# An antibody Fv against a cupin domain-containing protein

A tyrosine in a loop of the target, a cupin domain-containing protein from Actinomycetes, offered a broad aromatic ring and a hydroxyl group to the antibody Fv studied here. All structures and binding effects below were computed, and would need experiments to confirm them.

Target sequence: MHIVEDSDTFTADSLADYRERLRTPGLSLGTYSIPAGAVDPQQPHTEDEVYICLRGRATLRGADADLPILPGTVAFVAAGEEHRFVDVEEDLVVVVAFGPAEYTNAGLAEGARS

Starting design: VH: EVQLQESGPSLVKPSQTLSLTCSVTGDSVGSDDWSWIRKFPGNKLEYMGYIFTDGYSVYHPSLKSRISITRDTSKNQYYLQLNSVTTEDTATYYCASGKLEVWGAGTTVTVSS VL: DIVLTQSPATLSVTPGDSVSLSCRASQSIIIVLHWYQQKSHESPRLLIKYAEYLESGIPSRFSGSGSGTDFTLSINSVETEDFGMYFCQQYRNFRYTFGGGTKLEIK

Predicted starting complex, target first:
């Protein structure tokens, strides 16, 4: 067992910035930081994910719902579900955990392996 | 089947605004994400930015002060506007789907006095 | 920005040869590496997504491999229609970058 270092670090400049911190076959984890007022450019992922907000204030917009995001909020997003952070009012720092590790299911979406 | 076609001027003077149109068929502009990319002389490709299904746009940081990407869902078109062009903006401009899976044929724009 | 370095810059071959094109990333992009072909006066054509997944309609003589920082596009038995430019492209962290390209030309 070990500590996953730097998981709470704000690393964005003018765009959102994602830093992967841990990768195993069963999960991956990283820190997503978004400057206040910036647009979140993310697209749906092929894996289930959990967001844990450490700092900031924003809204997580899905197809049918908007969820308030504040420090301590834990949000679940299913694989393939459309979502984006909007109305980023304060510099946002979110831990993102994927299960299984990010991109493990990319082959299911893309079909045949070359 | 999604198809994309760029249109606009082939020659623009320095300090002017470059305006290009992408016409989309086989999909709704409002139902998907769309991108602009350019290829400089010498084959260097640069991603310029894109527009989301909800109308928000994201731009390359080096262009953010002078670029605009917009759309018109009633015409099924989206647009590139690049302000204050210099000769260094001479390139072939491509529209493409948001994940760059389908590209237009490209339009060559020369910036010259 | 993540820099993608392609090598060689030019590859001169005879039809029927098998070739490998290299793309190296300045930092890990996991598997988020795509390959494009561009022939003269044509738009880029997507060949391979996520390092190894062949796009629909692309001939099986094309294949991709790699992860992390080192990636390879392979063409088994090059055909005359394959000559042109090949680009790698990455989309880690919402910052699309492209490699400088490899020109595949007839010897």
């Amino acid at each position: 067992m070990h500590i996953v270092e730097d998981s709470d670090t704000f690393t964005a400049d003018s765009l959102a910035d994602y830093r992967e911190r841990l990768r195993t076959p069963g999960l991956s984890l990283g820190t997503y930081s978004i400057p206040a007022g910036a647009v979140d450019p993310q697209q749906p992922h092929t894996e289930d994910e959990v967001y844990i907000c450490l700092r900031g204030r924003a809204t997580l917009r899905g197809a049918d719902a908007d969820l308030p995001i504040l420090p301590g909020t834990v949000a679940f997003v299913a694989a393939g579900e459309e979502h984006r952070f909007v109305d980023v009012e304060e510099d946002l720092v979110v831990v993102v955990a994927f299960g299984p590790a990010e991109y493990t299911n990319a082959g299911l979406a893309e079909g045949a392996r070359s | 089947e999604v198809q994309l076609q760029e249109s606009g001027p082939s020659l623009v003077k320095p300090s002017q605004t470059l305006s290009l149109t992408c016409s989309v068929t086989g999909d709704s502009v409002g139902s998907d994400d769309w991108s602009w990319i350019r290829k400089f002389p010498g084959n260097k490709l640069e991603y310029m930015g894109y527009i989301f299904t909800d109308g928000y746009s994201v731009y390359h940081p080096s262009l953010k002060s002078r670029i605009s990407i917009t759309r018109d869902t009633s015409k099924n078109q989206y647009y590139l506007q690049l302000n204050s062009v210099t000769t260094e903006d001479t390139a072939t401009y491509y529209c493409a789907s948001g994940k760059l899976e389908v590209w237009g044929a490209g339009t060559t724009v020369t910036v010259s006095s | 920005d993540i820099v993608l370095t392609q090598s060689p810059a030019t590859l001169s071959v005879t039809p029927g040869d098998s070739v490998s094109l290299s793309c190296r990333a300045s930092q890990s992009i996991i598997i988020v590496l795509h390959w494009y072909q561009q022939k003269s006066h044509e738009s880029p054509r997507l060949l391979i997504k996520y390092a190894e997944y062949l796009e629909s309609g692309i001939p099986s003589r094309f294949s991709g491999s790699g992860s992390g920082t080192d990636f390879t596009l392979s063409i088994n038995s090059v055909e005359t229609e394959d000559f042109g430019m090949y680009f790698c492209q990455q989309y880690r962290n919402f910052r699309y970058t492209f490699g400088g390209g490899t020109k595949l030309e007839i010897k």

Binder residues are labelled VH or VL and numbered sequentially along each chain, not by an antibody scheme. Residues without a chain label belong to the target.

At the start, VL Ile30, Ile31 and Val32 gathered around that tyrosine, Tyr103. CDR-L2 lay along the helix carrying Ala106, Gly107 and Glu110, CDR-L3 reached Asp17 and Tyr18, and VH met the loop around Pro41 and nearby Arg84. Each step modified the running best and was compared with it.

## Step 1: VL V32A + VL N93K

With VL V32A + VL N93K, predicted engagement with the target intensified. In CDR-L1, the smaller VL Ala32 still packed against Tyr103. In CDR-L3, VL Asn93 had hydrogen-bonded to Asp17 and the Tyr18 backbone; lysine instead formed a salt bridge with Asp17, despite lying near the positive Arg19.

Further salt bridges appeared between VH Asp54 and Arg61 and between VL Arg92 and Glu102. Better charge pairing may explain the gain, although neither change was tested alone. Both were carried forward.

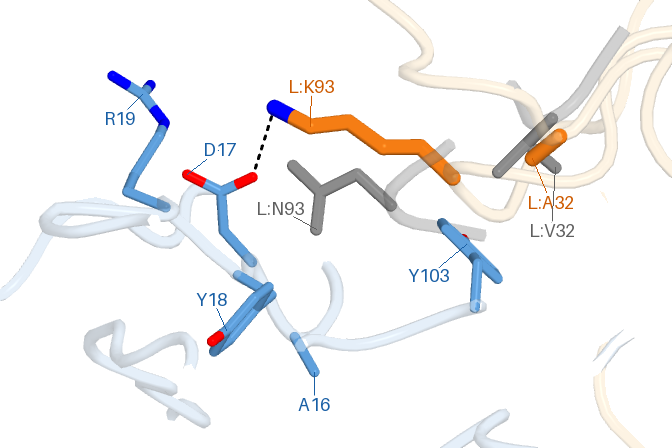
VL N93K and VL V32A near Asp17, Tyr18, Arg19 and Tyr103, with old side chains in gray, new ones in orange and target residues in blue. Throughout, dashed lines are the polar contacts of just the one model drawn; the text follows the consensus of the predictions, so the two can differ.

## Step 2: VH D54N + VL I31D

The binder received VH D54N + VL I31D, and the predicted outcome was a steep decline. The variant could not be placed reliably on the target. VH Asp54 in CDR-H2 had paired with Arg61 and Arg84, and asparagine lacks the charge for that. VL Ile31 had given Tyr103 a nonpolar neighbor, a role poorly suited to aspartate. Either loss could have been responsible, and neither change was kept.

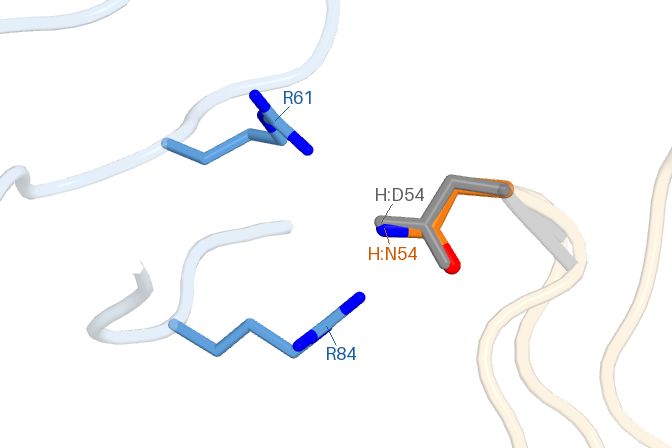
VH D54N beside Arg61 and Arg84, with the variant laid onto the earlier design's pose.

## Step 3: VL E52A + VL R92I

In short, VL E52A + VL R92I made predicted binding much worse. No dependable complex emerged. VL Glu52 in CDR-L2 had formed a salt bridge with Arg113. VL Arg92 in CDR-L3 had packed on Tyr18, paired with Glu102 and hydrogen-bonded to Tyr103. Nonpolar replacements can supply neither the charges nor the hydrogen bond, which plausibly explains the result. The pair was discarded.

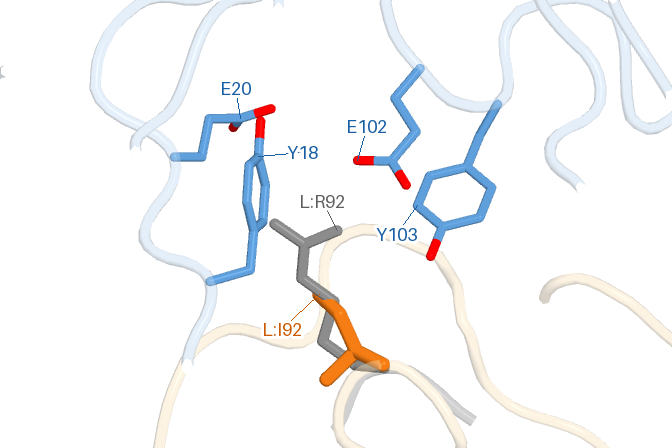
VL R92I among Tyr18, Glu20, Glu102 and Tyr103.

## Step 4: VH F52W + VH Y56L + VL K93R + VL F94I

The combination VH F52W + VH Y56L + VL K93R + VL F94I was predicted to be strongly unfavorable. Its position on the target was left uncertain. VH Phe52 and VL Phe94 had both rested on Pro41, whose ring packs well against aromatic faces, while VH Tyr56 had only grazed Arg61 and Arg84. Arginine preserved the charge that VL Lys93 had offered Asp17. Disturbed packing around Pro41 was therefore one possible cause, and the running best stood.

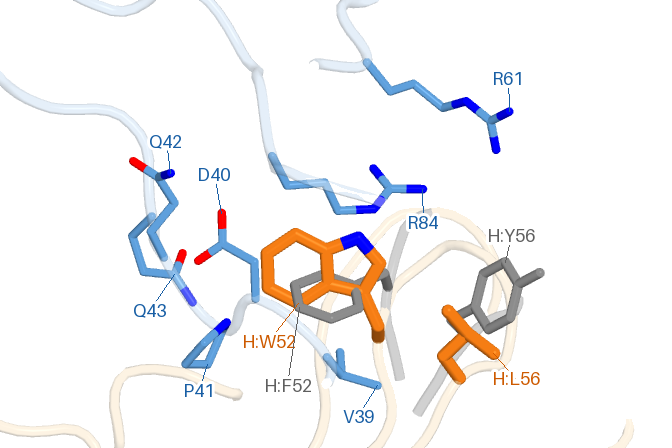
VH F52W and VH Y56L near the Val39 to Gln43 loop, Arg61 and Arg84.

## Step 5: VL Y50K

Against the target, the VL Y50K form was predicted to perform far worse than the running best. The model found no convincing way to seat it. VL Tyr50 in CDR-L2 had spanned Tyr103, Ala106 and Glu110, linking the loop to the helix. Lysine might seem a good partner for the glutamate, but its thin, flexible chain probably could not replace the ring's flat surface. The tyrosine stayed.

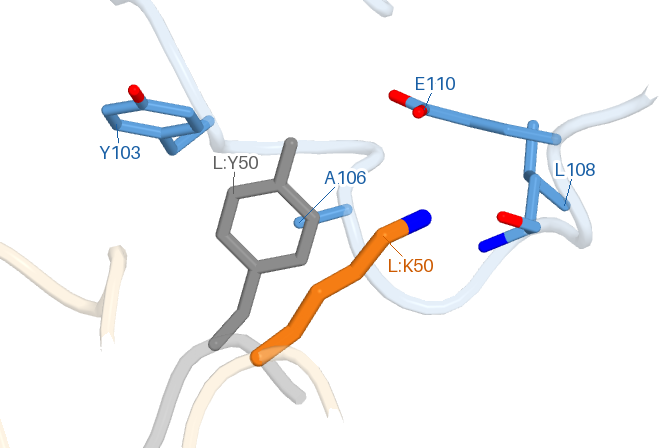
VL Y50K beside Tyr103, Ala106, Leu108 and Glu110.

## Step 6: VH G98V

VH G98V improved predicted binding. The glycine in CDR-H3 had made no lasting contact, whereas valine packed against Gln43. Even a polar residue such as glutamine has methylene groups that a small nonpolar side chain can cover. Valine probably filled unused space, and may also have stiffened the loop. It was carried forward.

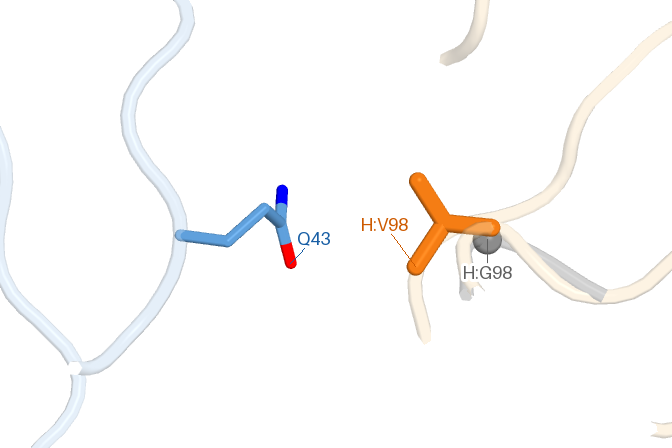
VH G98V next to Gln43.

## Step 7: VL I31F + VL K49Y + VL Y53H + VL Y91Q

With VL I31F + VL K49Y + VL Y53H + VL Y91Q, modelled engagement remained steady. VL Phe31 preserved the packing on Tyr103. The framework residue VL Lys49 gave up its salt bridge to Glu110, VL His53 touched Gly107 but no longer Ala106, and VL Gln91 left Gln43. Meanwhile VL Glu55 gained a salt bridge with Arg113. Either the lost contacts mattered little or the gain offset them. None of these changes was adopted.

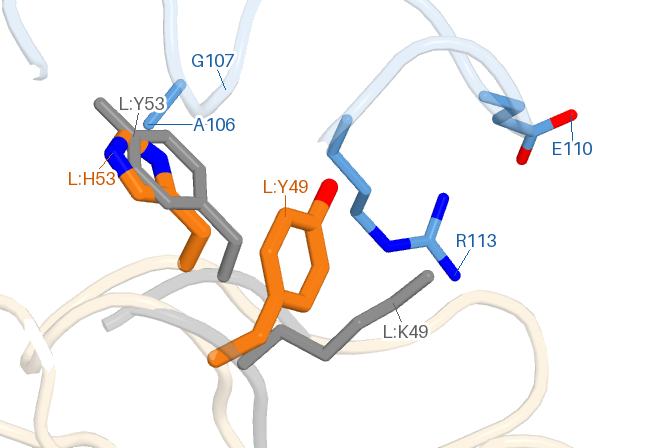
VL Y53H and VL K49Y near Ala106, Gly107, Glu110 and Arg113.

## Step 8: VH F52W + VH Y56F + VL Y50Q + VL Y91N

Introducing VH F52W + VH Y56F + VL Y50Q + VL Y91N brought a large decline in computed binding. VH Trp52 kept the contacts with Pro41 and Arg84, and VH Phe56 packed on Arg84. However, VL Gln50 lost Ala106, VL Asn91 lost Gln43, and VL Ala32 and Arg92 stopped packing on Tyr103. The hydrogen bond from VH Asp33 to Gln43 also vanished.

Removing the VL Tyr50 ring was a likely contributor, given step 5, though the tryptophan had now featured in two poor variants as well. The set was dropped.

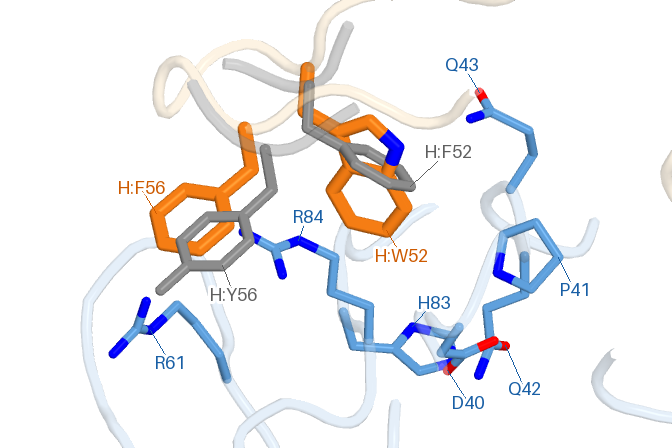
VH F52W and VH Y56F near Pro41, Arg61, His83 and Arg84.

## Step 9: VH D33N + VL I31L + VL R92Y + VL Y96I

The prediction for VH D33N + VL I31L + VL R92Y + VL Y96I was a large drop in computed binding. VL Leu31 still met Tyr103, but VH Asn33 in CDR-H1 lost the hydrogen bond to Gln43, and VL Ile96 lost the tyrosine's light touch on Pro41 and Gln43. VL Tyr92 merely brushed Glu20 and Tyr103, without the arginine's salt bridge or hydrogen bond. Together with step 3, this suggested that VL Arg92 mattered, although it was never changed alone. The running best was retained.

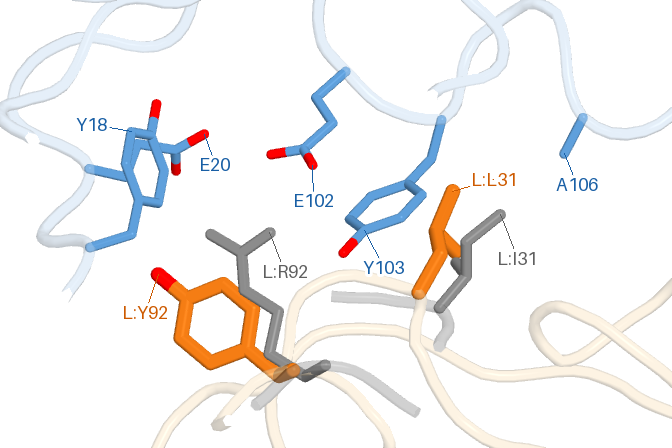
VL R92Y and VL I31L around Tyr18, Glu20, Glu102, Tyr103 and Ala106.

## Step 10: VH D33G + VH Y50H + VL Y50K + VL Y53F

For this target, VH D33G + VH Y50H + VL Y50K + VL Y53F was computed to be highly unfavorable. VH Gly33 abandoned Gln43, and VH His50 lost the tyrosine's close packing and backbone hydrogen bond at Pro41. VL Phe53 spread further along the helix. This time VL Lys50 did form a salt bridge with Glu110, but it left Tyr103, which also lost its hydrogen bond to VL Arg92. The new charge pair apparently could not repay these losses, and the variant was set aside.

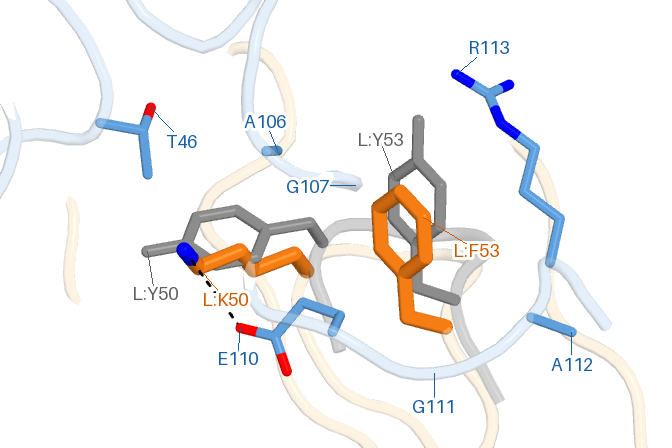
VL Y53F and VL Y50K near Ala106, Gly107, Glu110 and Arg113.

## Step 11: VL Y53F

The VL Y53F form was predicted to perform on a par with the running best. Phenylalanine lay against Ala106 and Gly107 as tyrosine had. These small residues leave a flat patch on the helix that a ring can cover, and the hydroxyl seemed to add little. The change was not retained.

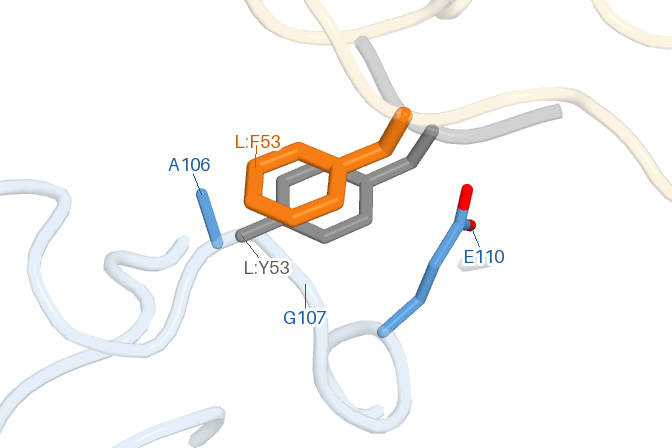
VL Y53F beside Ala106, Gly107 and Glu110.

## Step 12: VH S57A

VH S57A had no appreciable effect on predicted binding. Serine and alanine alike only skimmed Val39 from CDR-H2, and neighboring VH Val58 lost its contact with that residue. The position appeared too peripheral for the hydroxyl to matter, so the running best was unchanged.

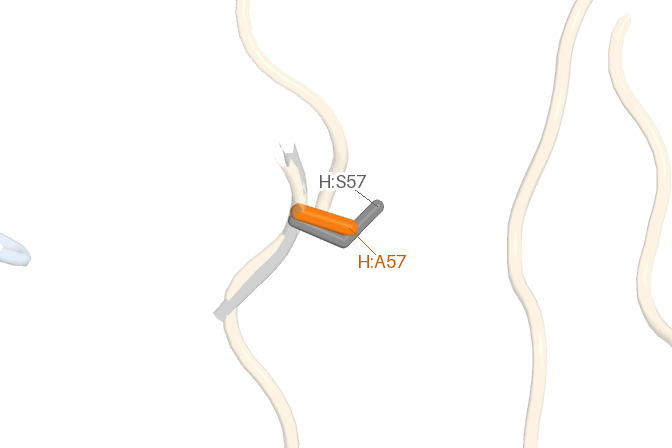
VH S57A, with no target residue close enough to be drawn.

## Step 13: VL A32Y

With VL A32Y, predicted engagement faded sharply. The tyrosine itself looked productive, packing on Glu102 and Tyr103 and hydrogen-bonding to Glu102. Around it, however, VL Tyr50 lost its packing on Tyr103, VL Arg92 lost its hydrogen bond to that residue, and VL Ile30 left Arg23. The large ring probably crowded a site where alanine and valine had fitted, displacing more valuable contacts than it made. Alanine stayed.

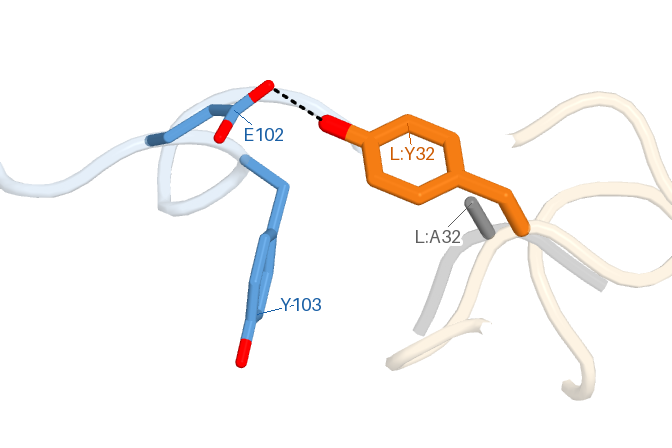
VL A32Y against Glu102 and Tyr103.

## Step 14: VH D33Y + VH S57A + VL Y91D + VL R95P

The changes VH D33Y + VH S57A + VL Y91D + VL R95P yielded an improvement in predicted binding. VH Tyr33 traded the aspartate's hydrogen bond to Gln43 for packing on Gln43 and Glu82, plus a hydrogen bond to Glu82. VH Thr53 also bonded to Glu82, and VL Tyr96 to Gln43.

The other changes added no contact of their own: VH Ala57 remained marginal, VL Asp91 left Gln43, and VL Pro95 drew back from Leu15. The longer, uncharged VH Tyr33 was thus a plausible source of the gain, but it was not isolated. All four were carried forward.

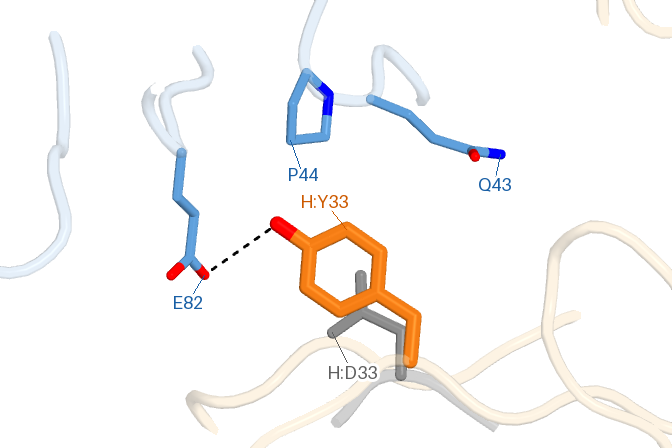
VH D33Y near Gln43, Pro44 and Glu82.

## Step 15: VH G30T + VL Y53F

In brief, VH G30T + VL Y53F left expected binding unchanged. Neither glycine nor threonine at this CDR-H1 position held any contact with the target. VL Phe53 stayed on Ala106 and Gly107 but lost the tyrosine's contact with Ala112, seemingly at little cost. Neither change was kept.

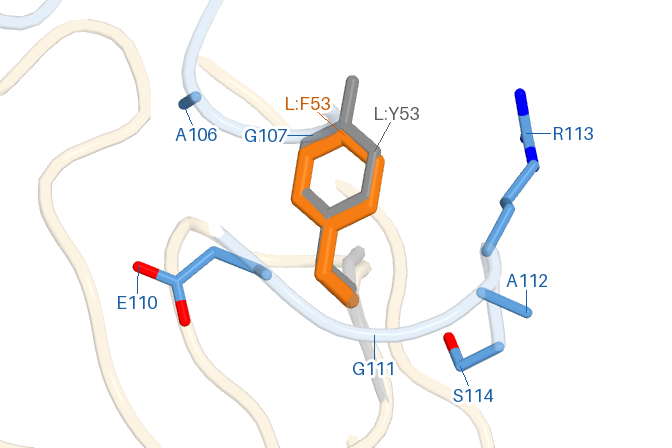
VL Y53F near Ala106, Gly107, Glu110 and Ala112.

## Step 16: VL Y53F

On its own in the current running best, VL Y53F was predicted to be neutral. The ring now packed only on Gly107, where tyrosine had also reached Ala106 and Ala112. As in step 11, the position appeared tolerant, and tyrosine was left in place.

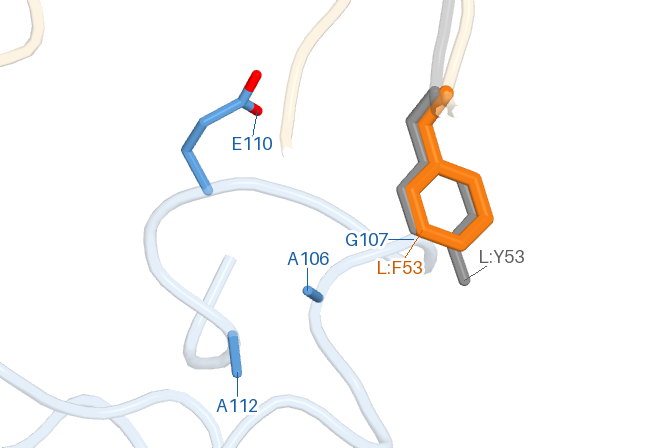
VL Y53F alongside Ala106, Gly107, Glu110 and Ala112.

## The resulting design

The best design overall came from step 14 and carried VH D33Y + VH S57A + VH G98V + VL V32A + VL Y91D + VL N93K + VL R95P. It was predicted to bind far better than the starting design, with a confidently modelled interface.

Final design: VH: EVQLQESGPSLVKPSQTLSLTCSVTGDSVGSDYWSWIRKFPGNKLEYMGYIFTDGYAVYHPSLKSRISITRDTSKNQYYLQLNSVTTEDTATYYCASVKLEVWGAGTTVTVSS VL: DIVLTQSPATLSVTPGDSVSLSCRASQSIIIALHWYQQKSHESPRLLIKYAEYLESGIPSRFSGSGSGTDFTLSINSVETEDFGMYFCQQDRKFPYTFGGGTKLEIK

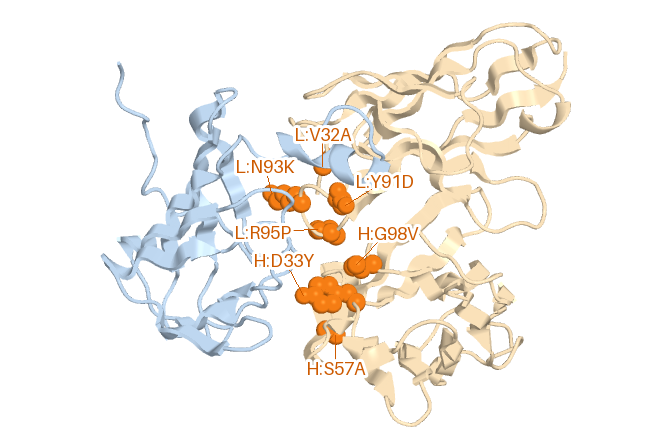
The whole final complex, with the target in pale blue, the binder in pale orange and side chains that differ from the start as orange spheres.

## What the target wants from a binder

Around Tyr103, the predictions favored an aromatic ring at VL 50, nonpolar side chains at VL 30 and 31, and a small residue at VL 32. The clearest things to avoid were lysine at VL 50 and tyrosine at VL 32, each very costly alone. On the adjoining helix, VL 53 accepted tyrosine or phenylalanine.

Around Pro41, Gln43 and Glu82, the favored design combined packing with hydrogen bonds, using VH Tyr33, Tyr50, Phe52, Thr53 and Val98 with VL Phe94 and Tyr96. Of these, only the valine's predicted benefit was shown by a single change.

The predictions also favored matched charges: VH Asp54 for Arg61 and Arg84, VL Arg92 for Glu102, and VL Lys93 for Asp17. Variants that neutralized VH 54 or VL 92 fared badly, though always alongside other changes. Throughout, a new salt bridge or hydrogen bond was a poor bargain when it came at the expense of the contacts around Tyr103.